The target is a DUF3846 domain-containing protein from Hyphomicrobiales.

Target sequence: MMPGTMIFIDTDGHRDERTLKAAPKLEELQKMVGGYIQLVPLFSRVAHSSGMQKCVVLCNEDGKNLNMPLNREATRLWQLSAGKAPIQDVLVGPIVILFGDPSFMEAL

Starting nanobody, numbered sequentially along the chain: QVQLVESGGGLVQPRGSLRLSCAASGFSEYILTMSWYRQAPGKEREMVSTIRIRSGSTNYSDSVKGRFTISRDNAKNTVYLHMNSLKPEDTAVYYCNARKLAHEPWGQGTQVTVSS

Here is the predicted structure of the unmutated complex.
Amino acid sequence: MMPGTMIFIDTDGHRDERTLKAAPKLEELQKMVGGYIQLVPLFSRVAHSSGMQKCVVLCNEDGKNLNMPLNREATRLWQLSAGKAPIQDVLVGPIVILFGDPSFMEAL
Amino acid sequence: QVQLVESGGGLVQPRGSLRLSCAASGFSEYILTMSWYRQAPGKEREMVSTIRIRSGSTNYSDSVKGRFTISRDNAKNTVYLHMNSLKPEDTAVYYCNARKLAHEPWGQGTQVTVSS
């Protein structure tokens, strides 16, 4: 049983997916987004080869103030997660998507 | 697990001051923000103030800006709401909230009553 999945999506289209045995350290997540973490609102589901997954999505809380580039793929996925509700915003900088079984998610 | 306990509520005269405390027990490095909300009878719960734990960045509702201050005591895992220039419309149950990555625990609330 794989307790969790972490998907990293960078602004240049680079994507990395890892299977995790345990919840990642906050410090590692902060390094991945390049600063302090913000939870992306209304981004609670993602399509995955294992099915539609309940998730949390993290970005840099200061990304726009730091002039990080637009993340087109992350923004597209955010809009899809919101369904019919219009998202009037964009995501900038790298993002991290986390999902997994209940024990993994409970640790977060 | 994180548990939140509010204290410091009570009865206060208009233009008075009060300090609310929210003590967090149970450590979690995943707490991103701690917030105060309030709910008056017959109204929806509304955000009052929030603090981002790592950066220290704060935000306030328009109704309390300039009168209320949120602060954090890192040594005690405690967040405070300093309430000044209190008005009868500030009367409500005040709730502490924490936002983790996947969870959002709430306290049980503390009553603040500003006499008219």
């Amino acid at each position: 049983m794989m307790p969790g999945t972490m998907i990293f999506i960078d602004t240049d289209g680079h994507r990395d997916e890892r299977t995790l045995k345990a919840a990642p350290k906050l410090e590692e997540l902060q390094k991945m987004v390049g600063g302090y973490i913000q939870l992306v609102p209304l981004f609670s589901r993602v399509a995955h080869s294992s099915g539609m997954q309940k998730c949390v999505v993290l970005c840099n809380e200061d990304g726009k103030n730091l002039n990080m580039p637009l993340n087109r793929e992350a923004t597209r996925l955010w809009q899809l997660s919101a369904g019919k509700a219009p998202i009037q915003d964009v995501l900038v900088g790298p993002i991290v998507i986390l999902f997994g079984d209940p024990s993994f998610m409970e640790a977060l | 697990q994180v548990q939140l306990v509010e204290s410091g509520g009570g009865l206060v005269q208009p233009r008075g001051s009060l300090r609310l405390s929210c003590a967090a027990s149970g450590f979690s490095e995943y707490i991103l923000t701690m917030s105060w909300y309030r709910q008056a009878p017959g109204k929806e719960r509304e955000m009052v103030s929030t603090i981002r734990i790592r950066s220290g960045s704060t935000n306030y509702s328009d109704s309390v800006k300039g009168r209320f201050t949120i602060s954090r005591d890192n040594a005690k895992n405690t967040v405070y709401l300093h309430m000044n220039s209190l008005k009868p419309e500030d009367t409500a149950v005040y709730y502490c909230n924490a936002r983790k990555l996947a969870h959002e625990p709430w306290g049980q609330g503390t009553q603040v009553t500003v006499s008219s």

All structures and binding effects described here are predicted by computer rather than measured.

The first variant makes two replacements in the starting nanobody, which serves as the template: Arg52→Asn in CDR2 and His103→Tyr in CDR3. Arg52 forms a salt bridge with the target's Glu61 and hydrogen-bonds to its Ile37 backbone. His103 rests on the target's Glu106 and hydrogen-bonds to the backbone there and at Met105. The predicted consequence for complex formation is a large loss. No reliable binding arrangement emerges, and the template stays. Asparagine is short and uncharged, and tyrosine cannot copy histidine's hydrogen-bond geometry, so either could be responsible.

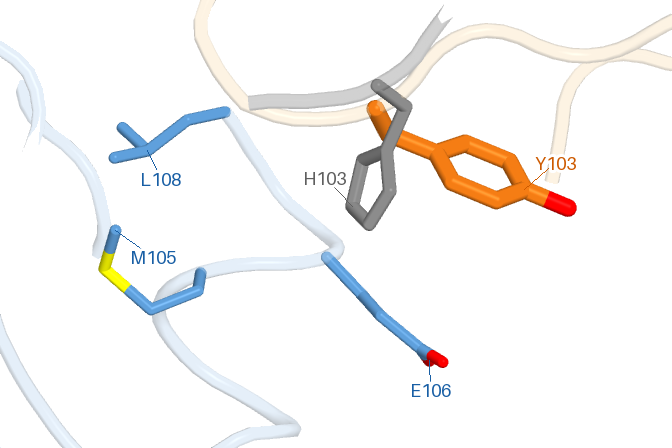
His103→Tyr beside the target's Met105, Glu106 and Leu108, with the old side chain in gray, the new one in orange and target residues in blue. In every panel, a dashed line is a polar contact in that particular model; only those that persist from model to model count as bonds in the text.

Next, Arg54→Ile in CDR2 is paired with Arg99→Tyr in CDR3. Arg54 lies against the target's Leu26 and Tyr36, and Arg99 against its Leu39. For this variant, we'd expect binding to be far weaker than the template's. The model cannot place it with confidence, and it is dropped. Both replacements trade a long, flexible side chain for a stiffer one that may fit poorly, but their effects cannot be separated.

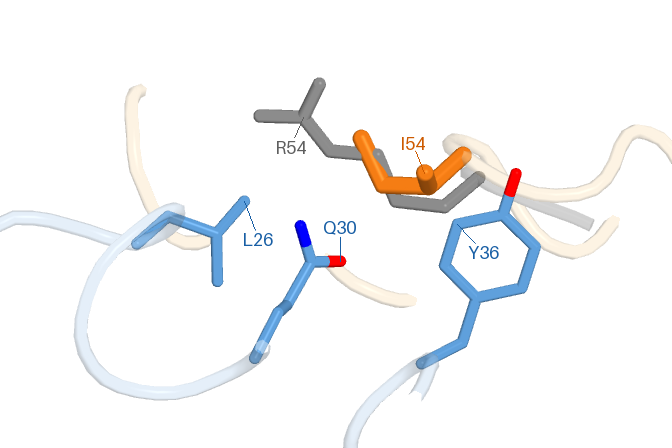
Arg54→Ile near the target's Leu26, Gln30 and Tyr36.

Arg54→Leu alone changes the same CDR2 residue, which leans on the target's Leu26 and Tyr36. Set against the template, this variant is predicted to be an equivalent binder. Leucine touches the same target residues, suggesting that arginine contributes mainly through its hydrocarbon stem and that its charge is dispensable. The template keeps Arg54.

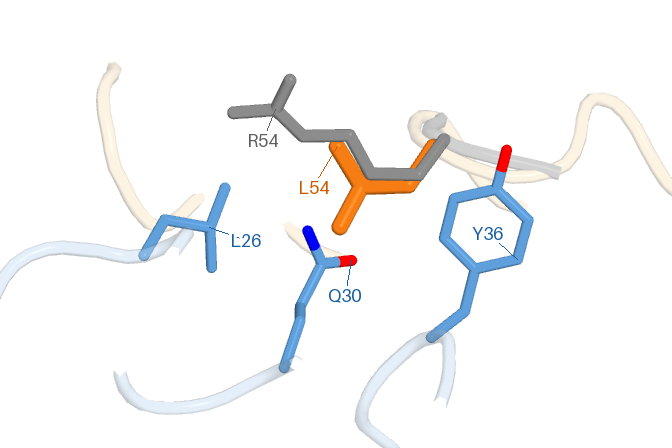
Arg54→Leu with the target's Leu26, Gln30 and Tyr36.

Arg54→Leu is then combined with Leu101→Trp in CDR3. While Arg54 meets the target's Leu26 and Tyr36, Leu101 nestles against its Leu58 and Leu108 and makes a backbone-to-backbone hydrogen bond with Leu108. After these replacements, the nanobody is predicted to bind much more loosely. It has no dependable modelled position and is set aside. Since Leu54 alone makes little difference, tryptophan is the likely cause, perhaps because its double ring is too large for this hydrophobic site.

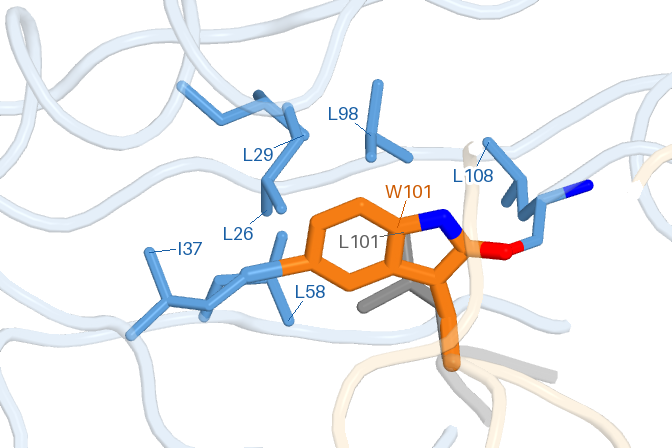
Leu101→Trp among the target's Leu26, Leu29, Ile37, Leu58, Leu98 and Leu108.

Another variant joins Arg54→Gln with Lys100→Tyr. Arg54 contacts the target's Leu26 and Tyr36, and Lys100, in CDR3, lies along its Leu108. For this pair, the model expects binding to rise. Gln54 still rests on the target's Tyr36 and adds hydrogen bonds to Gln30 and the Ile37 backbone, while its own backbone bonds to Tyr36. Tyr100 only grazes the target's Leu108. Elsewhere, the nanobody's Glu29 gains contact with the target's Lys25, and Arg52 loses its bond to the target's Ile37 and its packing against Glu61. Glutamine's amide can both donate and accept hydrogen bonds, which plausibly suits this partly polar spot, although the pair does not isolate its effect. Both replacements enter the template.

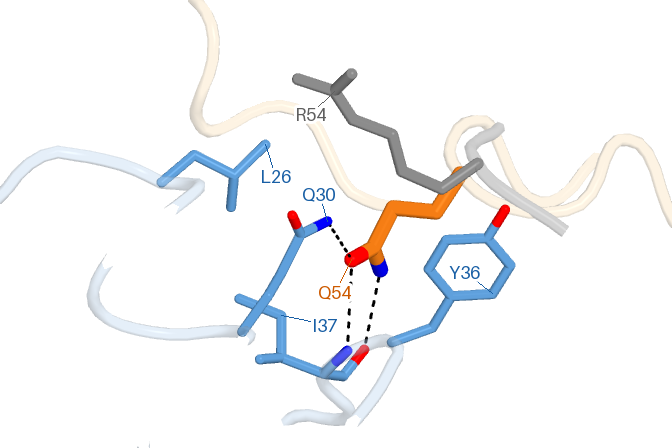
Arg54→Gln beside the target's Leu26, Gln30, Tyr36 and Ile37.

Leu101→Ser changes the CDR3 residue that sits against the target's Leu58 and Leu108. Its computed effect on complex formation is a large loss. The model finds no convincing complex, and Leu101 stays. Serine's backbone could still form the hydrogen bond to the target's Leu108, so the likelier problem is a small, polar side chain that leaves the hydrophobic site unfilled.

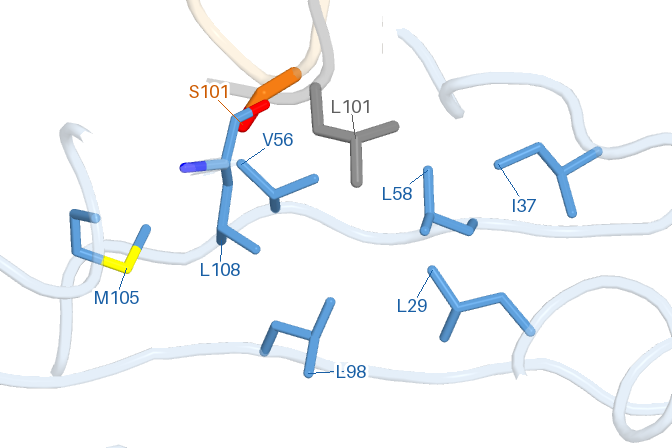
Leu101→Ser among the target's Leu29, Ile37, Val56, Leu58, Leu98, Met105 and Leu108.

Ser55→Tyr in CDR2 comes together with Leu101→Tyr. Ser55 touches the target's Tyr36, and Leu101 its Leu58 and Leu108. We'd expect this variant to bind far more weakly than the template. Its placement on the target is uncertain, and it is not kept. Each position receives a larger, aromatic side chain, and this variant alone cannot show which causes the trouble.

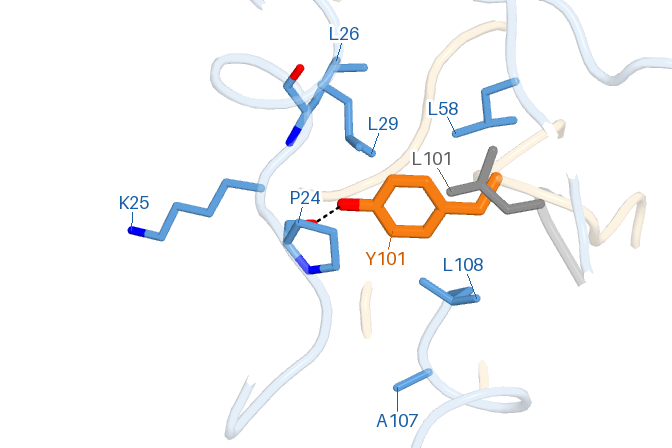
Leu101→Tyr with the target's Pro24, Lys25, Leu26, Leu29, Leu58, Ala107 and Leu108.

Gln54→Met replaces the CDR2 residue that rests on the target's Tyr36 and hydrogen-bonds with Gln30, Tyr36 and Ile37. Compared with the template, the variant is a much weaker binder in the model. No trustworthy arrangement is found, so Gln54 remains. Methionine lacks the amide and presumably gives up its hydrogen bonds. That is only a partial explanation, because nonpolar leucine is tolerated here in the starting nanobody.

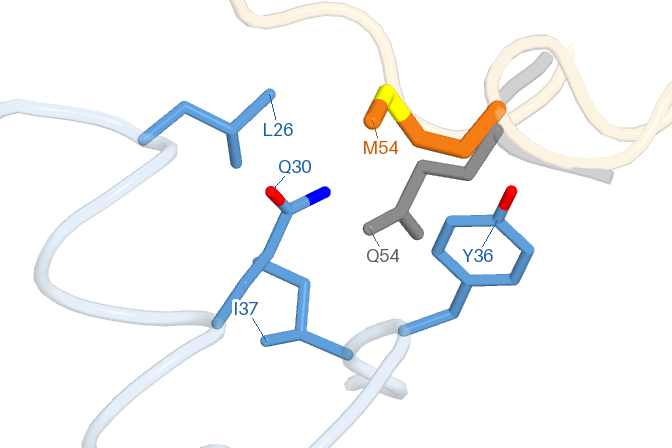
Gln54→Met laid onto the template's pose, near the target's Leu26, Gln30, Tyr36 and Ile37.

Leu101→Tyr is now made alone, at the residue that contacts the target's Leu58 and Leu108. After this replacement, the nanobody is predicted to bind tighter. Tyr101 keeps those contacts and the backbone bond to Leu108, and also reaches the target's Leu29. The nanobody's Tyr30 gains a hydrogen bond to the target's Ala23 backbone, and Gln54 settles against the target's Ile37. A single ring seems to fill the site more fully than leucine without tryptophan's bulk. The result also points to Ser55→Tyr as the problem in the preceding pair of tyrosines. Tyr101 joins the template.

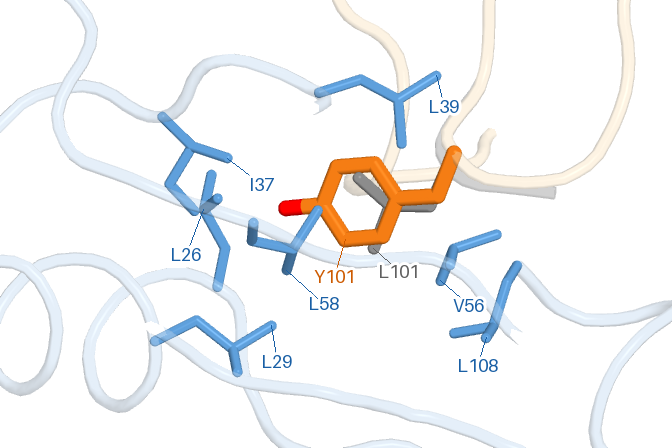
Leu101→Tyr among the target's Leu26, Leu29, Ile37, Leu39, Val56, Leu58 and Leu108.

Tyr101→Val and His103→Trp both alter CDR3. Tyr101 lies against the target's Leu29, Leu58 and Leu108, while His103 rests on its Glu106 and bonds to the backbone of Met105 and Glu106. Here the model expects binding to fall sharply. Val101 retains the target's Leu58 and Leu108 and touches Val56, but no longer reaches Leu29. Trp103 keeps the contacts with the target's Glu106 but loses the bond to Met105. The nanobody's Ala102 gains contact with the target's Met105, while Glu29 and Tyr30 in CDR1 let go of the target's Lys25 and Ala23, respectively. Valine may underfill its site, or tryptophan may displace the loop. Neither is carried forward.

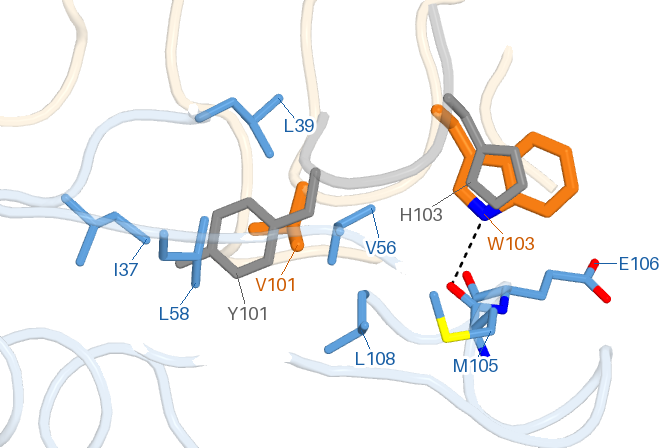
Tyr101→Val and His103→Trp with the target's Ile37, Leu39, Val56, Leu58, Met105, Glu106 and Leu108.

Tyr30→Ile in CDR1 is paired with Tyr101→Leu. Tyr30 hydrogen-bonds to the target's backbone at Ala23 and Pro24 and touches Ala23 and Leu108, while Tyr101 contacts the target's Leu29, Leu58 and Leu108. The predicted consequence for complex formation is a gain. Ile30 lies against the target's Leu26, and Leu101 resumes its earlier contacts. The nanobody's Ser28 gains a hydrogen bond to the target's Glu106 backbone and Gln54 now touches the target's Leu26, while Glu29 loses its hold on the target's Lys25 and Leu26. This design differs only at position 30 from the earlier template with Gln54, Tyr100 and Leu101, which it outperforms in the model, so isoleucine appears to be the useful change. Its compact, nonpolar side chain probably suits the target's Leu26 and lets CDR1 resettle. The template takes both replacements.

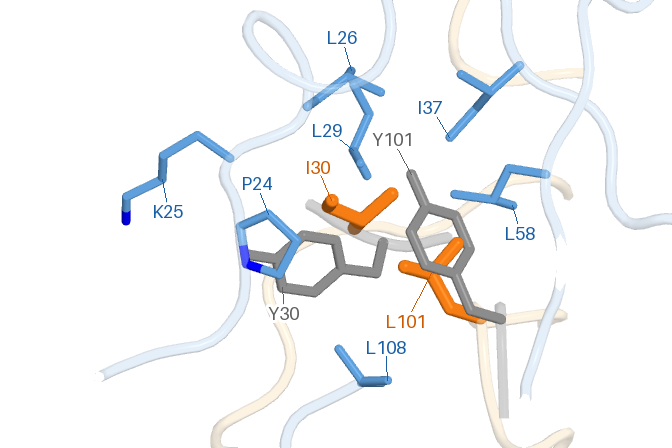
Tyr101→Leu and Tyr30→Ile near the target's Pro24, Lys25, Leu26, Leu29, Ile37, Leu58 and Leu108.

Thr33→Tyr in CDR1 accompanies Arg52→Lys in CDR2. Thr33 has no consistent contact with the target, and Arg52 by now only brushes its Glu61. For this variant, we'd expect binding on par with the template's. Tyr33 also finds no steady partner. Lys52 forms a salt bridge with the target's Glu61, but Ser28 loses its bond to the target's Glu106. These changes may cancel, or the salt bridge may be worth little in competition with water. The template is unchanged.

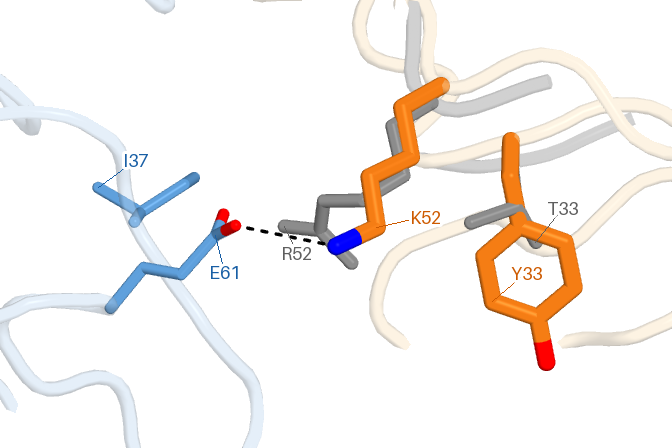
Arg52→Lys and Thr33→Tyr with the target's Ile37 and Glu61.

Ser55→Trp changes the CDR2 residue lying against the target's Tyr36. Set against the template, this variant is predicted to be a far weaker binder. The model cannot settle on a complex, and Ser55 is retained. Together with the tyrosine result, this suggests there is too little room for a ring at this position.

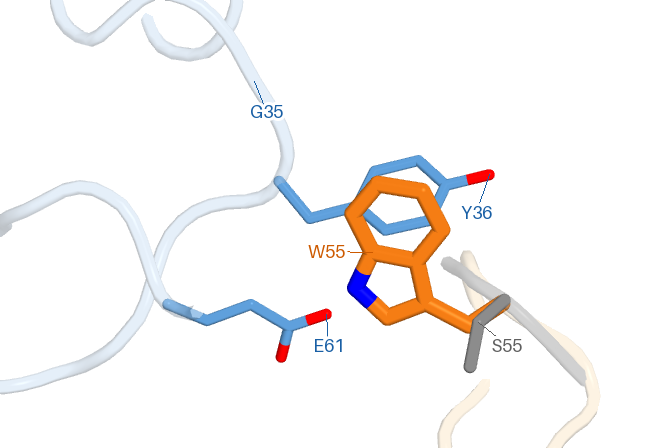
Ser55→Trp laid onto the template's pose, beside the target's Gly35, Tyr36 and Glu61.

Gln54→Ile and Ser55→Val alter neighbors in CDR2. Gln54 touches the target's Leu26 and Tyr36 and hydrogen-bonds with Gln30, Tyr36 and Ile37, and Ser55 also rests on Tyr36. After both replacements, the model has the nanobody binding much more loosely. It yields no reliable arrangement and is discarded. Losing the amide could matter, as could crowding the loop with side chains that branch close to the backbone, but neither replacement is isolated.

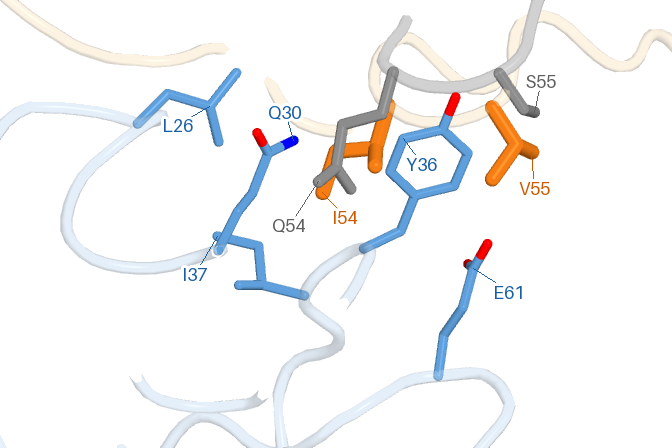
Gln54→Ile and Ser55→Val laid onto the template's pose, near the target's Leu26, Gln30, Tyr36, Ile37 and Glu61.

Tyr100→Lys restores the original CDR3 residue in place of a tyrosine that just skims the target's Leu39 and Leu108. The model expects binding to hold. Lys100 lies along the target's Leu108, and Ser28 loses its bond to the target's Glu106. Position 100 seems to accept either side chain, which suggests that Gln54 supplies the gain when it arrives with Tyr100. The template keeps the tyrosine.

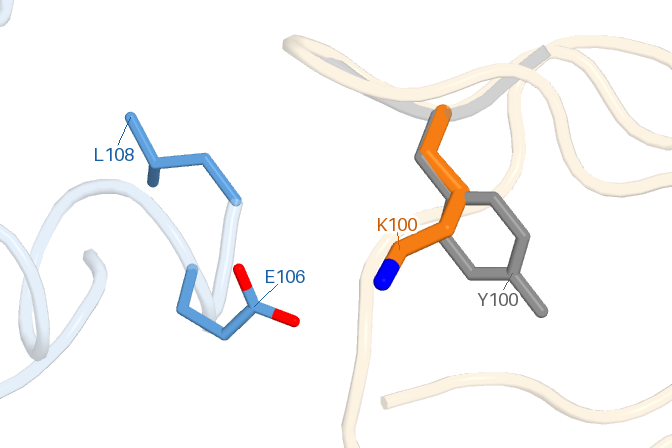
Tyr100→Lys beside the target's Glu106 and Leu108.

Ser28→Arg replaces a CDR1 residue that hydrogen-bonds to the target's backbone at Glu106 and Ala107. In the prediction, it makes no appreciable difference to complex formation. Arg28 keeps the backbone bond to the target's Glu106, adds a salt bridge with that residue and lies across Glu106, Ala107 and Leu108. The nanobody's Phe27 also meets the target's Ala107. The added contacts bring no evident benefit, perhaps because the Ala107 bond is lost and a flexible arginine is costly to immobilize. Ser28 stays.

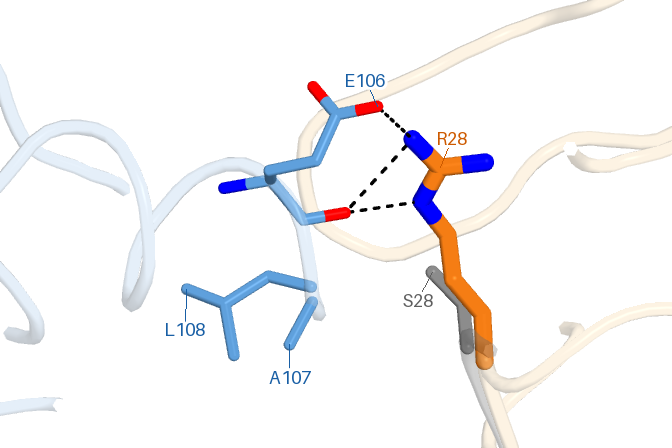
Ser28→Arg with the target's Glu106, Ala107 and Leu108.

The best design overall carries Tyr30→Ile, Arg54→Gln and Lys100→Tyr, with position 101 back at leucine. It is predicted to bind far better than the starting nanobody, and its interface is modelled with confidence.

Final sequence: QVQLVESGGGLVQPRGSLRLSCAASGFSEIILTMSWYRQAPGKEREMVSTIRIQSGSTNYSDSVKGRFTISRDNAKNTVYLHMNSLKPEDTAVYYCNARYLAHEPWGQGTQVTVSS

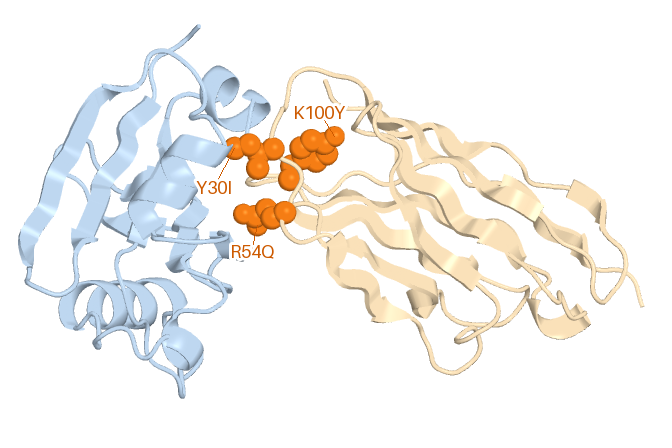
The whole final complex, with the target in pale blue, the nanobody in pale orange and the side chains that differ from the start as orange spheres.

The predictions favor a binder that covers this target's hydrophobic residues with well-sized side chains and hydrogen-bonds to the backbone around them. In CDR3, position 101 wants leucine or tyrosine against the target's Leu58 and Leu108, with the backbones of 101 and 102 bonded to Leu108. Serine and apparently tryptophan are poor choices there, and valine is doubtful. His103 at the target's Glu106 and Arg99 on its Leu39 are best kept, though their replacements are tested only in pairs. In CDR1, the model prefers isoleucine at 30 against the target's Leu26, and the unchanged Leu32 covers the target's Ile37 and Leu39. In CDR2, it favors glutamine at 54, bonding to the target's Gln30 and Ile37 backbone, over methionine and possibly isoleucine. Position 55 is best kept a small serine beside the target's Tyr36, with aromatic rings avoided. Positions 28, 33 and 100 appear more permissive, and adding salt bridges to the target's Glu61 or Glu106 brings no predicted gain.